Side-chain changes in a minibinder against a Burkholderiales glyoxalase

Target glyoxalase sequence: MMPTIFVLDVPEFLPLVMHAQEVSELAVTGPRLGYYRIQSQGTITLHRKALGFKPAVWHGALTGGLIGQVEHFDNDELRIGELHKS

Starting 83-residue minibinder: SFEEEMKNLAENIAETLKKAVAKMPEKDLKDLIETMLKLVKKHRKNFTAAQARIWIRVFAPHGKKAEEVVKLLEEVLKEKESQ

The two are predicted to dock like this:
């Protein structure tokens, strides 16, 4: 399954959505049901400092839920790969 | 569909977030708790049962520091599960 992140539609998280809209590998849909959906055909890689997020906003923004295999997640970077059938 | 995808969010992010939050300096943890409390209060109808379960799991280990946000998330969870 394609890597996917759901981001709550609030001003505090908008920089993540705006960033995704500028990246050709990322497809942004919404807002719908209060969320934006961000998907990739390959990997989603996000960098907290490039988004200008404090740690609080970083962790908050990533709680909208995700689909995919979490390859790496810490205070500075998230990397999500394809979810394989299980 | 969009709606079905939101309902079937993976639980593995909860454990990953729990570990990341446990490593945060106390100042950053306090800021996160305050931020989440404000967001849940302002955007309560946008939250889902899945999000509430994830955040309860993340914050419950922090005891009294997180008591207010955990209690609010528990109320949201009950609301969404009864719909």
């Amino acid at each position: 399954m394609m890597p996917t992140i759901f981001v709550l539609d609030v001003p505090e998280f908008l920089p993540l959505v705006m960033h995704a809209q500028e990246v050709s590998e990322l497809a942004v849909t919404g807002p719908r049901l209060g969320y934006y959906r961000i998907q990739s055909q390959g990997t989603i890689t996000l960098h907290r400092k490039a988004l200008g997020f404090k740690p609080a906003v970083w962790h908050g923004a990533l709680t909208g839920g995700l689909i995919g295999q979490v390859e790496h997640f810490d205070n500075d970077e998230l990397r999500i790969g394809e979810l394989h059938k299980s | 569909s969009f709606e079905e995808e939101m309902k079937n969010l993976a639980e593995n992010i909860a454990e990953t977030l729990k570990k990341a939050v446990a490593k945060m300096p106390e100042k950053d943890l306090k800021d996160l708790i305050e931020t989440m409390l404000k967001l849940v209060k302002k955007h309560r109808k946008n939250f889902t049962a899945a999000q509430a379960r994830i955040w309860i799991r993340v914050f419950a280990p922090h005891g009294k520091k997180a008591e207010e946000v955990v209690k609010l998330l528990e109320e949201v969870l009950k609301e969404k599960e009864s719909q």

The site spanned strands, loops and helices of the target. The binder's first helix lay against target F6, R32, Y35 and R37, and its second against target L66, V70 and F73. The third helix reached target V10, F13, A56 and H59, while the fourth hydrogen-bonded to target Y35 and T63. All structures and binding outcomes described here were computed, not measured. Each candidate was made from, and compared with, the best design so far, called the reference.

A10P was predicted to improve binding greatly. In the loop after the first helix, alanine had made no steady contact, whereas proline rested on target I67. Binder N12 also gained a hydrogen bond to the target G68 backbone, and binder K38 a salt bridge with target E12. The proline ring may have stiffened the loop while adding nonpolar contact. This candidate became the reference.

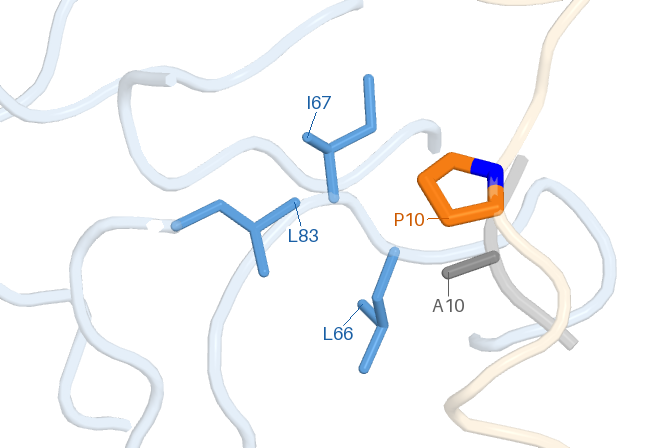
A10P near target L66, I67 and L83, with the old side chain gray, the new one orange and target residues blue. In every panel, a dashed line is a polar contact in that particular model; the text follows the consensus of the predictions, so the two can differ.

F2V left computed binding about the same, and the reference stood. In the first helix, valine still met target R32 and R37 but no longer reached target F6, Y35 or Y36, suggesting that those aromatic contacts were dispensable at this position.

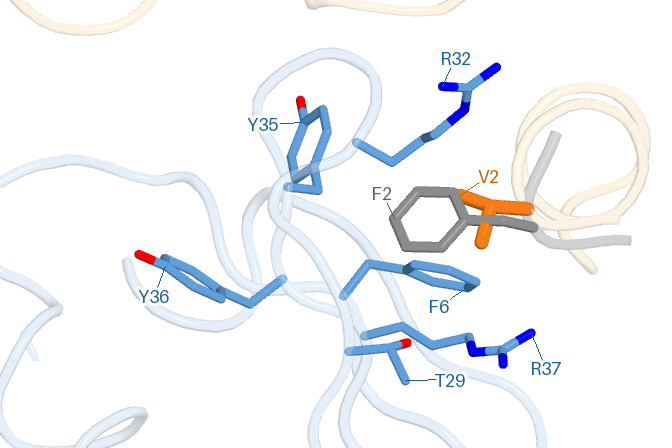
F2V with target F6, R32, Y35, Y36 and R37.

M6Q+P10D was computed to be strongly unfavorable. Glutamine in the first helix kept target F6 but lost target Y35, and aspartate in the loop gave up target I67, only grazing target L66 and L83. Both put polar groups where nonpolar ones had fitted, a plausible cost that could not be divided between them.

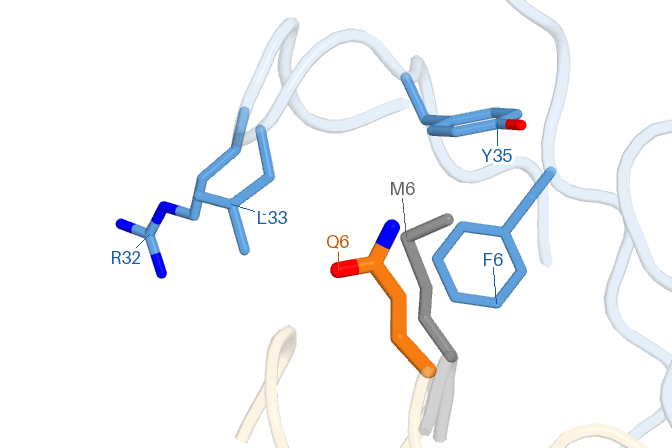
M6Q with target F6, R32, L33 and Y35.

With L9F, computed binding went down sharply. The loop leucine had touched target F6 and G65; phenylalanine kept the glycine but traded target F6 for I67. The rigid ring was perhaps too bulky for the space that leucine filled.

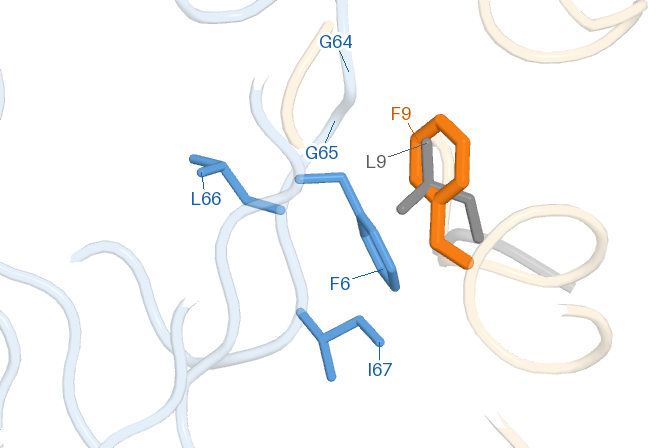
L9F among target F6, G65 and I67.

E3W+L17V was expected to reduce affinity greatly. Tryptophan in the first helix stayed against target L33 but could not form glutamate's salt bridge with target R32. In the second helix, the shorter valine lost target L62 and F73 and only brushed target L66. Either change could have been responsible.

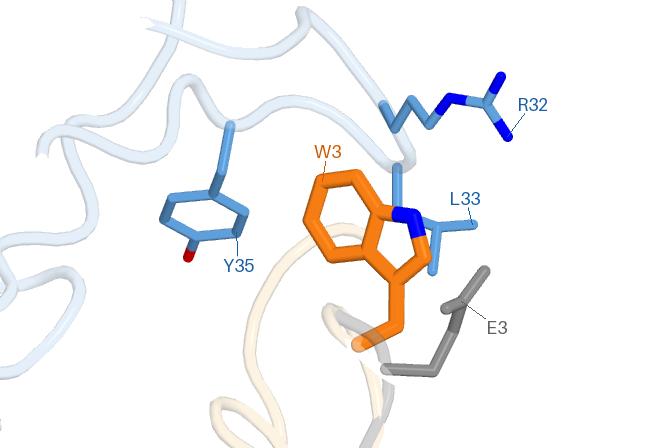
E3W beside target R32, L33 and Y35.

T16L was predicted to impair binding. This second-helix position exchanged its contact with target F73 for one with target V70. Although leucine is more hydrophobic, the compact threonine may have suited the available space better.

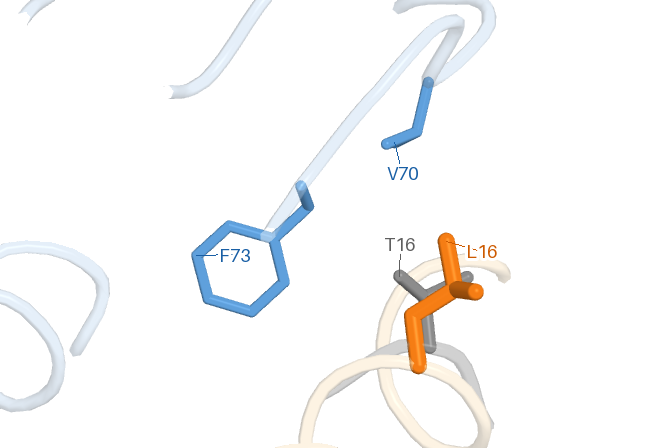
T16L with target V70 and F73.

D31L was computed to be unfavorable. In the third helix, both side chains scarcely reached target A56, so direct contacts did not explain the result. Elsewhere, binder N12 lost its hydrogen bond and binder K38 its salt bridge, which suggested an indirect effect.

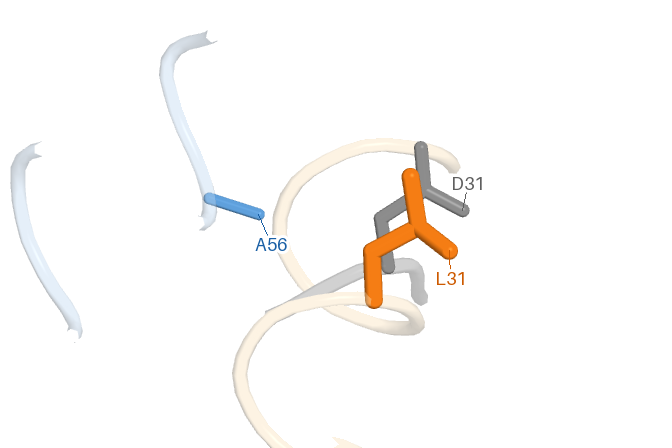
D31L near target A56.

E5R was predicted to be very harmful. The first-helix glutamate had formed a salt bridge with target R37 and lain against target F6 and I67. Arginine met only target M1, probably because its positive charge drove it away from target R37.

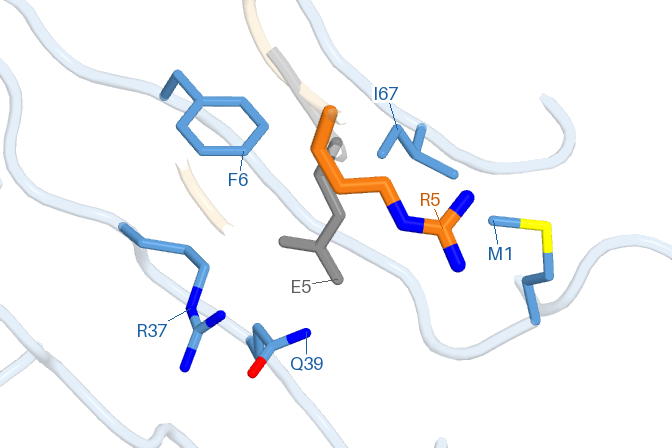
E5R with target M1, F6, R37 and I67.

F47L lowered computed binding. In the loop before the fourth helix, phenylalanine had rested on target T63, while leucine merely skimmed target Y35. Binder H43 also lost target L8, and binder W55 lost target L62, so the ring may have helped position its neighbors.

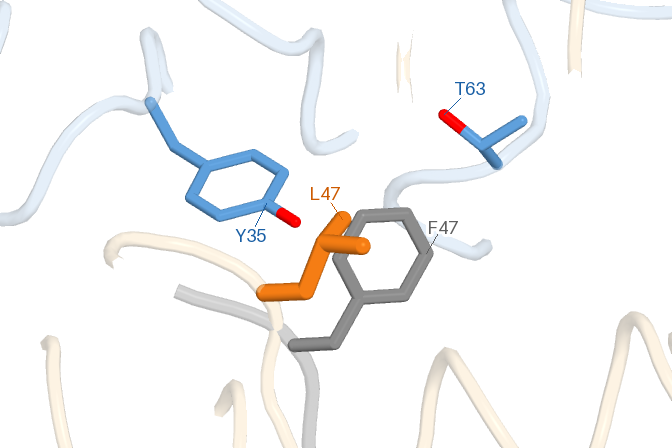
F47L beside target Y35 and T63.

T35L was expected to enhance affinity. In the third helix, threonine had hardly touched target A56, whereas leucine reached target E12, F13 and V57. The longer nonpolar side chain appeared to fill an unused, largely hydrophobic space. The change joined A10P in the reference.

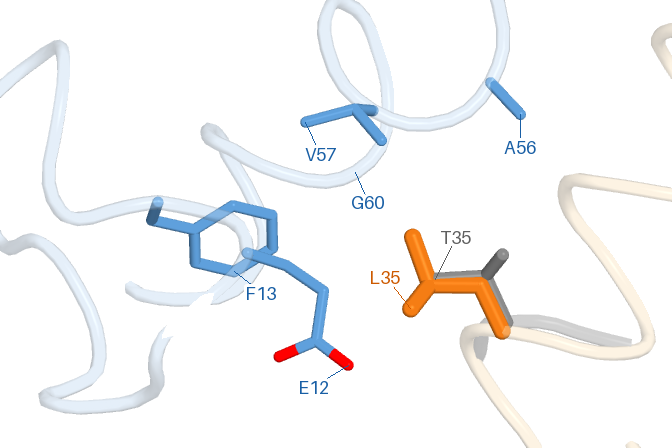
T35L among target E12, F13, A56 and V57.

W55Q was predicted to be harmful. Tryptophan in the fourth helix had covered target L62 and T63 and hydrogen-bonded to the latter's backbone. Glutamine still touched and hydrogen-bonded to target T63 but lost target L62, implying that a polar bond could not replace the broad ring.

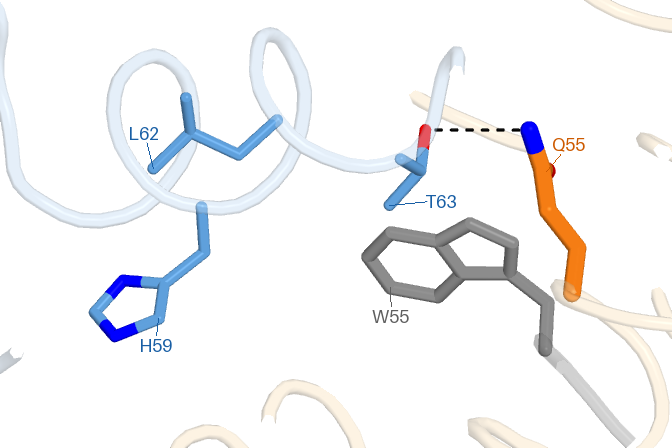
W55Q with target H59, L62 and T63.

With M6L+I13L, computed binding went up. In the first helix, binder L6 kept methionine's contacts with target F6 and Y35 and added target L33. In the second, binder L13 kept target L66 and exchanged target V70 for L62 and G65. Better shape matching was a likely reason, although neither change was tested alone. Both were carried into the reference.

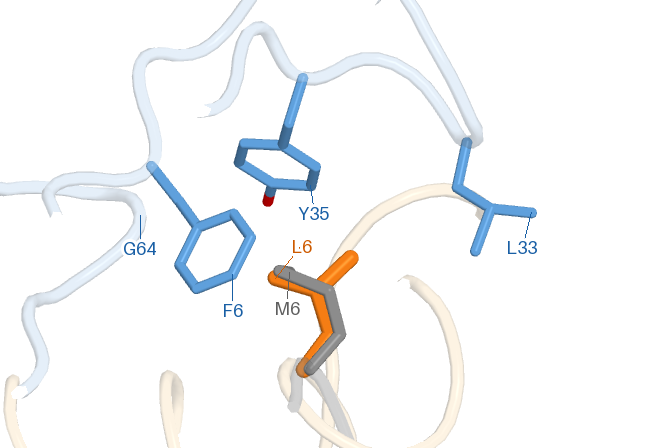
M6L beside target F6, L33 and Y35.

L9N+Q51I was expected to reduce affinity. Asparagine hydrogen-bonded to the target L66 backbone but gave up leucine's packing against target F6, G65 and L66. In the fourth helix, isoleucine touched target T63 and G64 but could not make glutamine's hydrogen bonds to target Y35 and the G64 backbone. Lost packing, lost hydrogen bonds or both may have mattered.

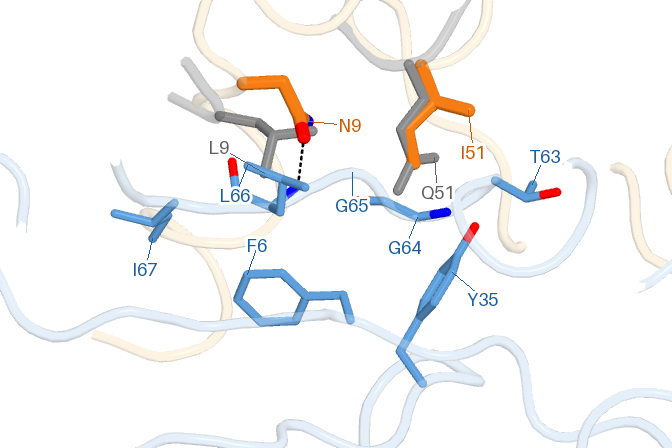
L9N+Q51I with target F6, Y35, T63, G64 and L66.

L17M was predicted to be harmless but brought no clear gain, so it was not kept. Leucine had touched target F73, and methionine added target H59 and L62, while binder L13 lost target G65. Wider contact did not by itself raise computed binding.

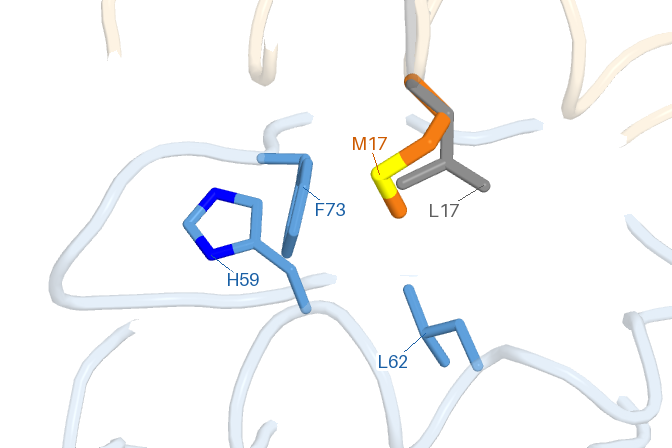
L17M with target H59, L62 and F73.

M24S was computed to be unfavorable. From the loop after the second helix, methionine had spanned target P55 and H59. Serine only grazed the histidine and was presumably too short to cover this patch.

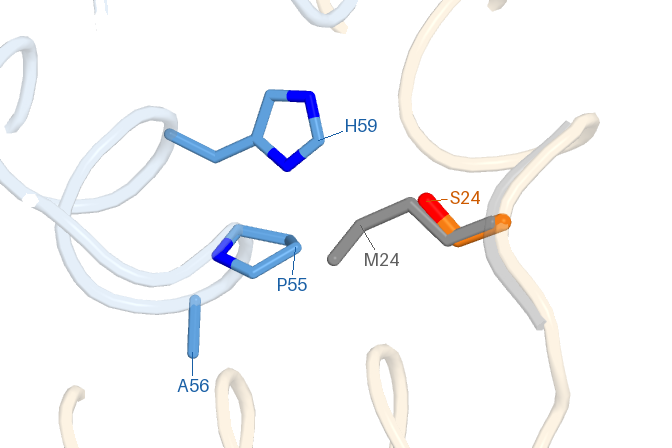
M24S near target P55, A56 and H59.

T16M+V21Q was predicted to impair binding severely. Both second-helix positions kept their partners, with binder residue 16 against target V70 and F73 and residue 21 just brushing target H59. Binder L9 lost target L66 and binder L13 lost target L62, but the contacts explained neither the size of the drop nor which change caused it.

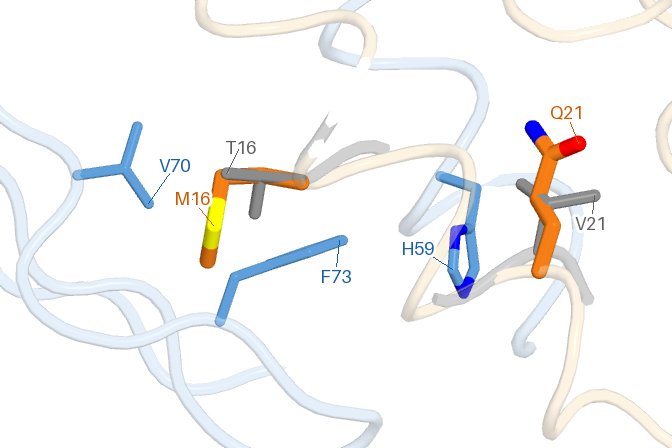
T16M+V21Q with target H59, V70 and F73.

For L9N+D31M, computed binding went down. Asparagine again bonded to the target L66 backbone and lost target F6, though it kept target G65. Methionine made only glancing contact with target K54 and A56, and binder P10 lost target I67. The result fitted a preference for leucine at binder position 9 without isolating it.

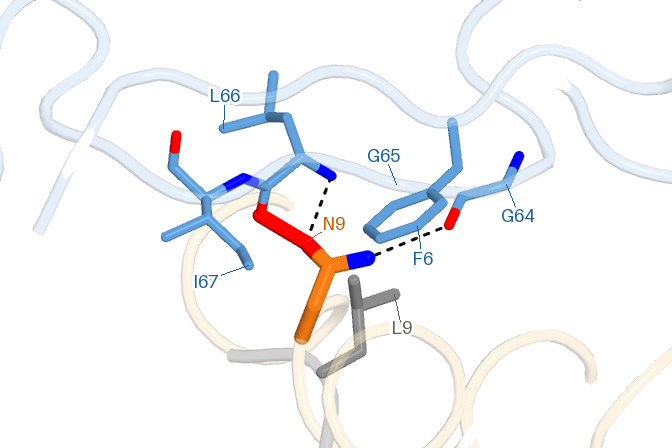
L9N among target F6, G65, L66 and I67.

The best design overall was A10P+T35L+M6L+I13L. It was predicted to bind far better than the start, and its interface was modelled with confidence.

Final sequence: SFEEELKNLPENLAETLKKAVAKMPEKDLKDLIELMLKLVKKHRKNFTAAQARIWIRVFAPHGKKAEEVVKLLEEVLKEKESQ

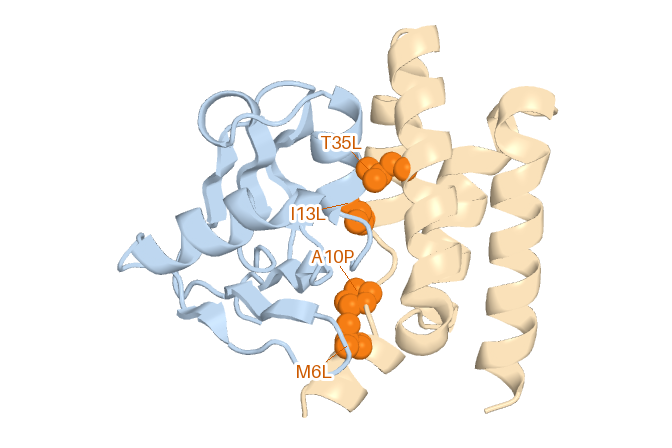
The final complex, with the target pale blue, the binder pale orange and side chains that differ from the start as orange spheres.

Overall, the predictions favored nonpolar side chains of the proper shape. On the binder, these were proline at 10 against target I67, leucine at 9 beside target F6, leucine at 35 against target F13 and V57, and leucines at 6 and 13, judged as a pair. They also favored keeping binder M24 over target P55 and H59, the aromatic binder F47 and W55 around target T63, and the acidic binder E5 opposite target R37. Support for the polar contact made by binder Q51 came only from a paired change.

Binder position 2 tolerated valine, and position 17 methionine. The predictions argued against a positive charge at binder position 5, an aromatic ring at 9, smaller side chains at 24, 47 or 55, and larger hydrophobic replacements for binder T16 or D31.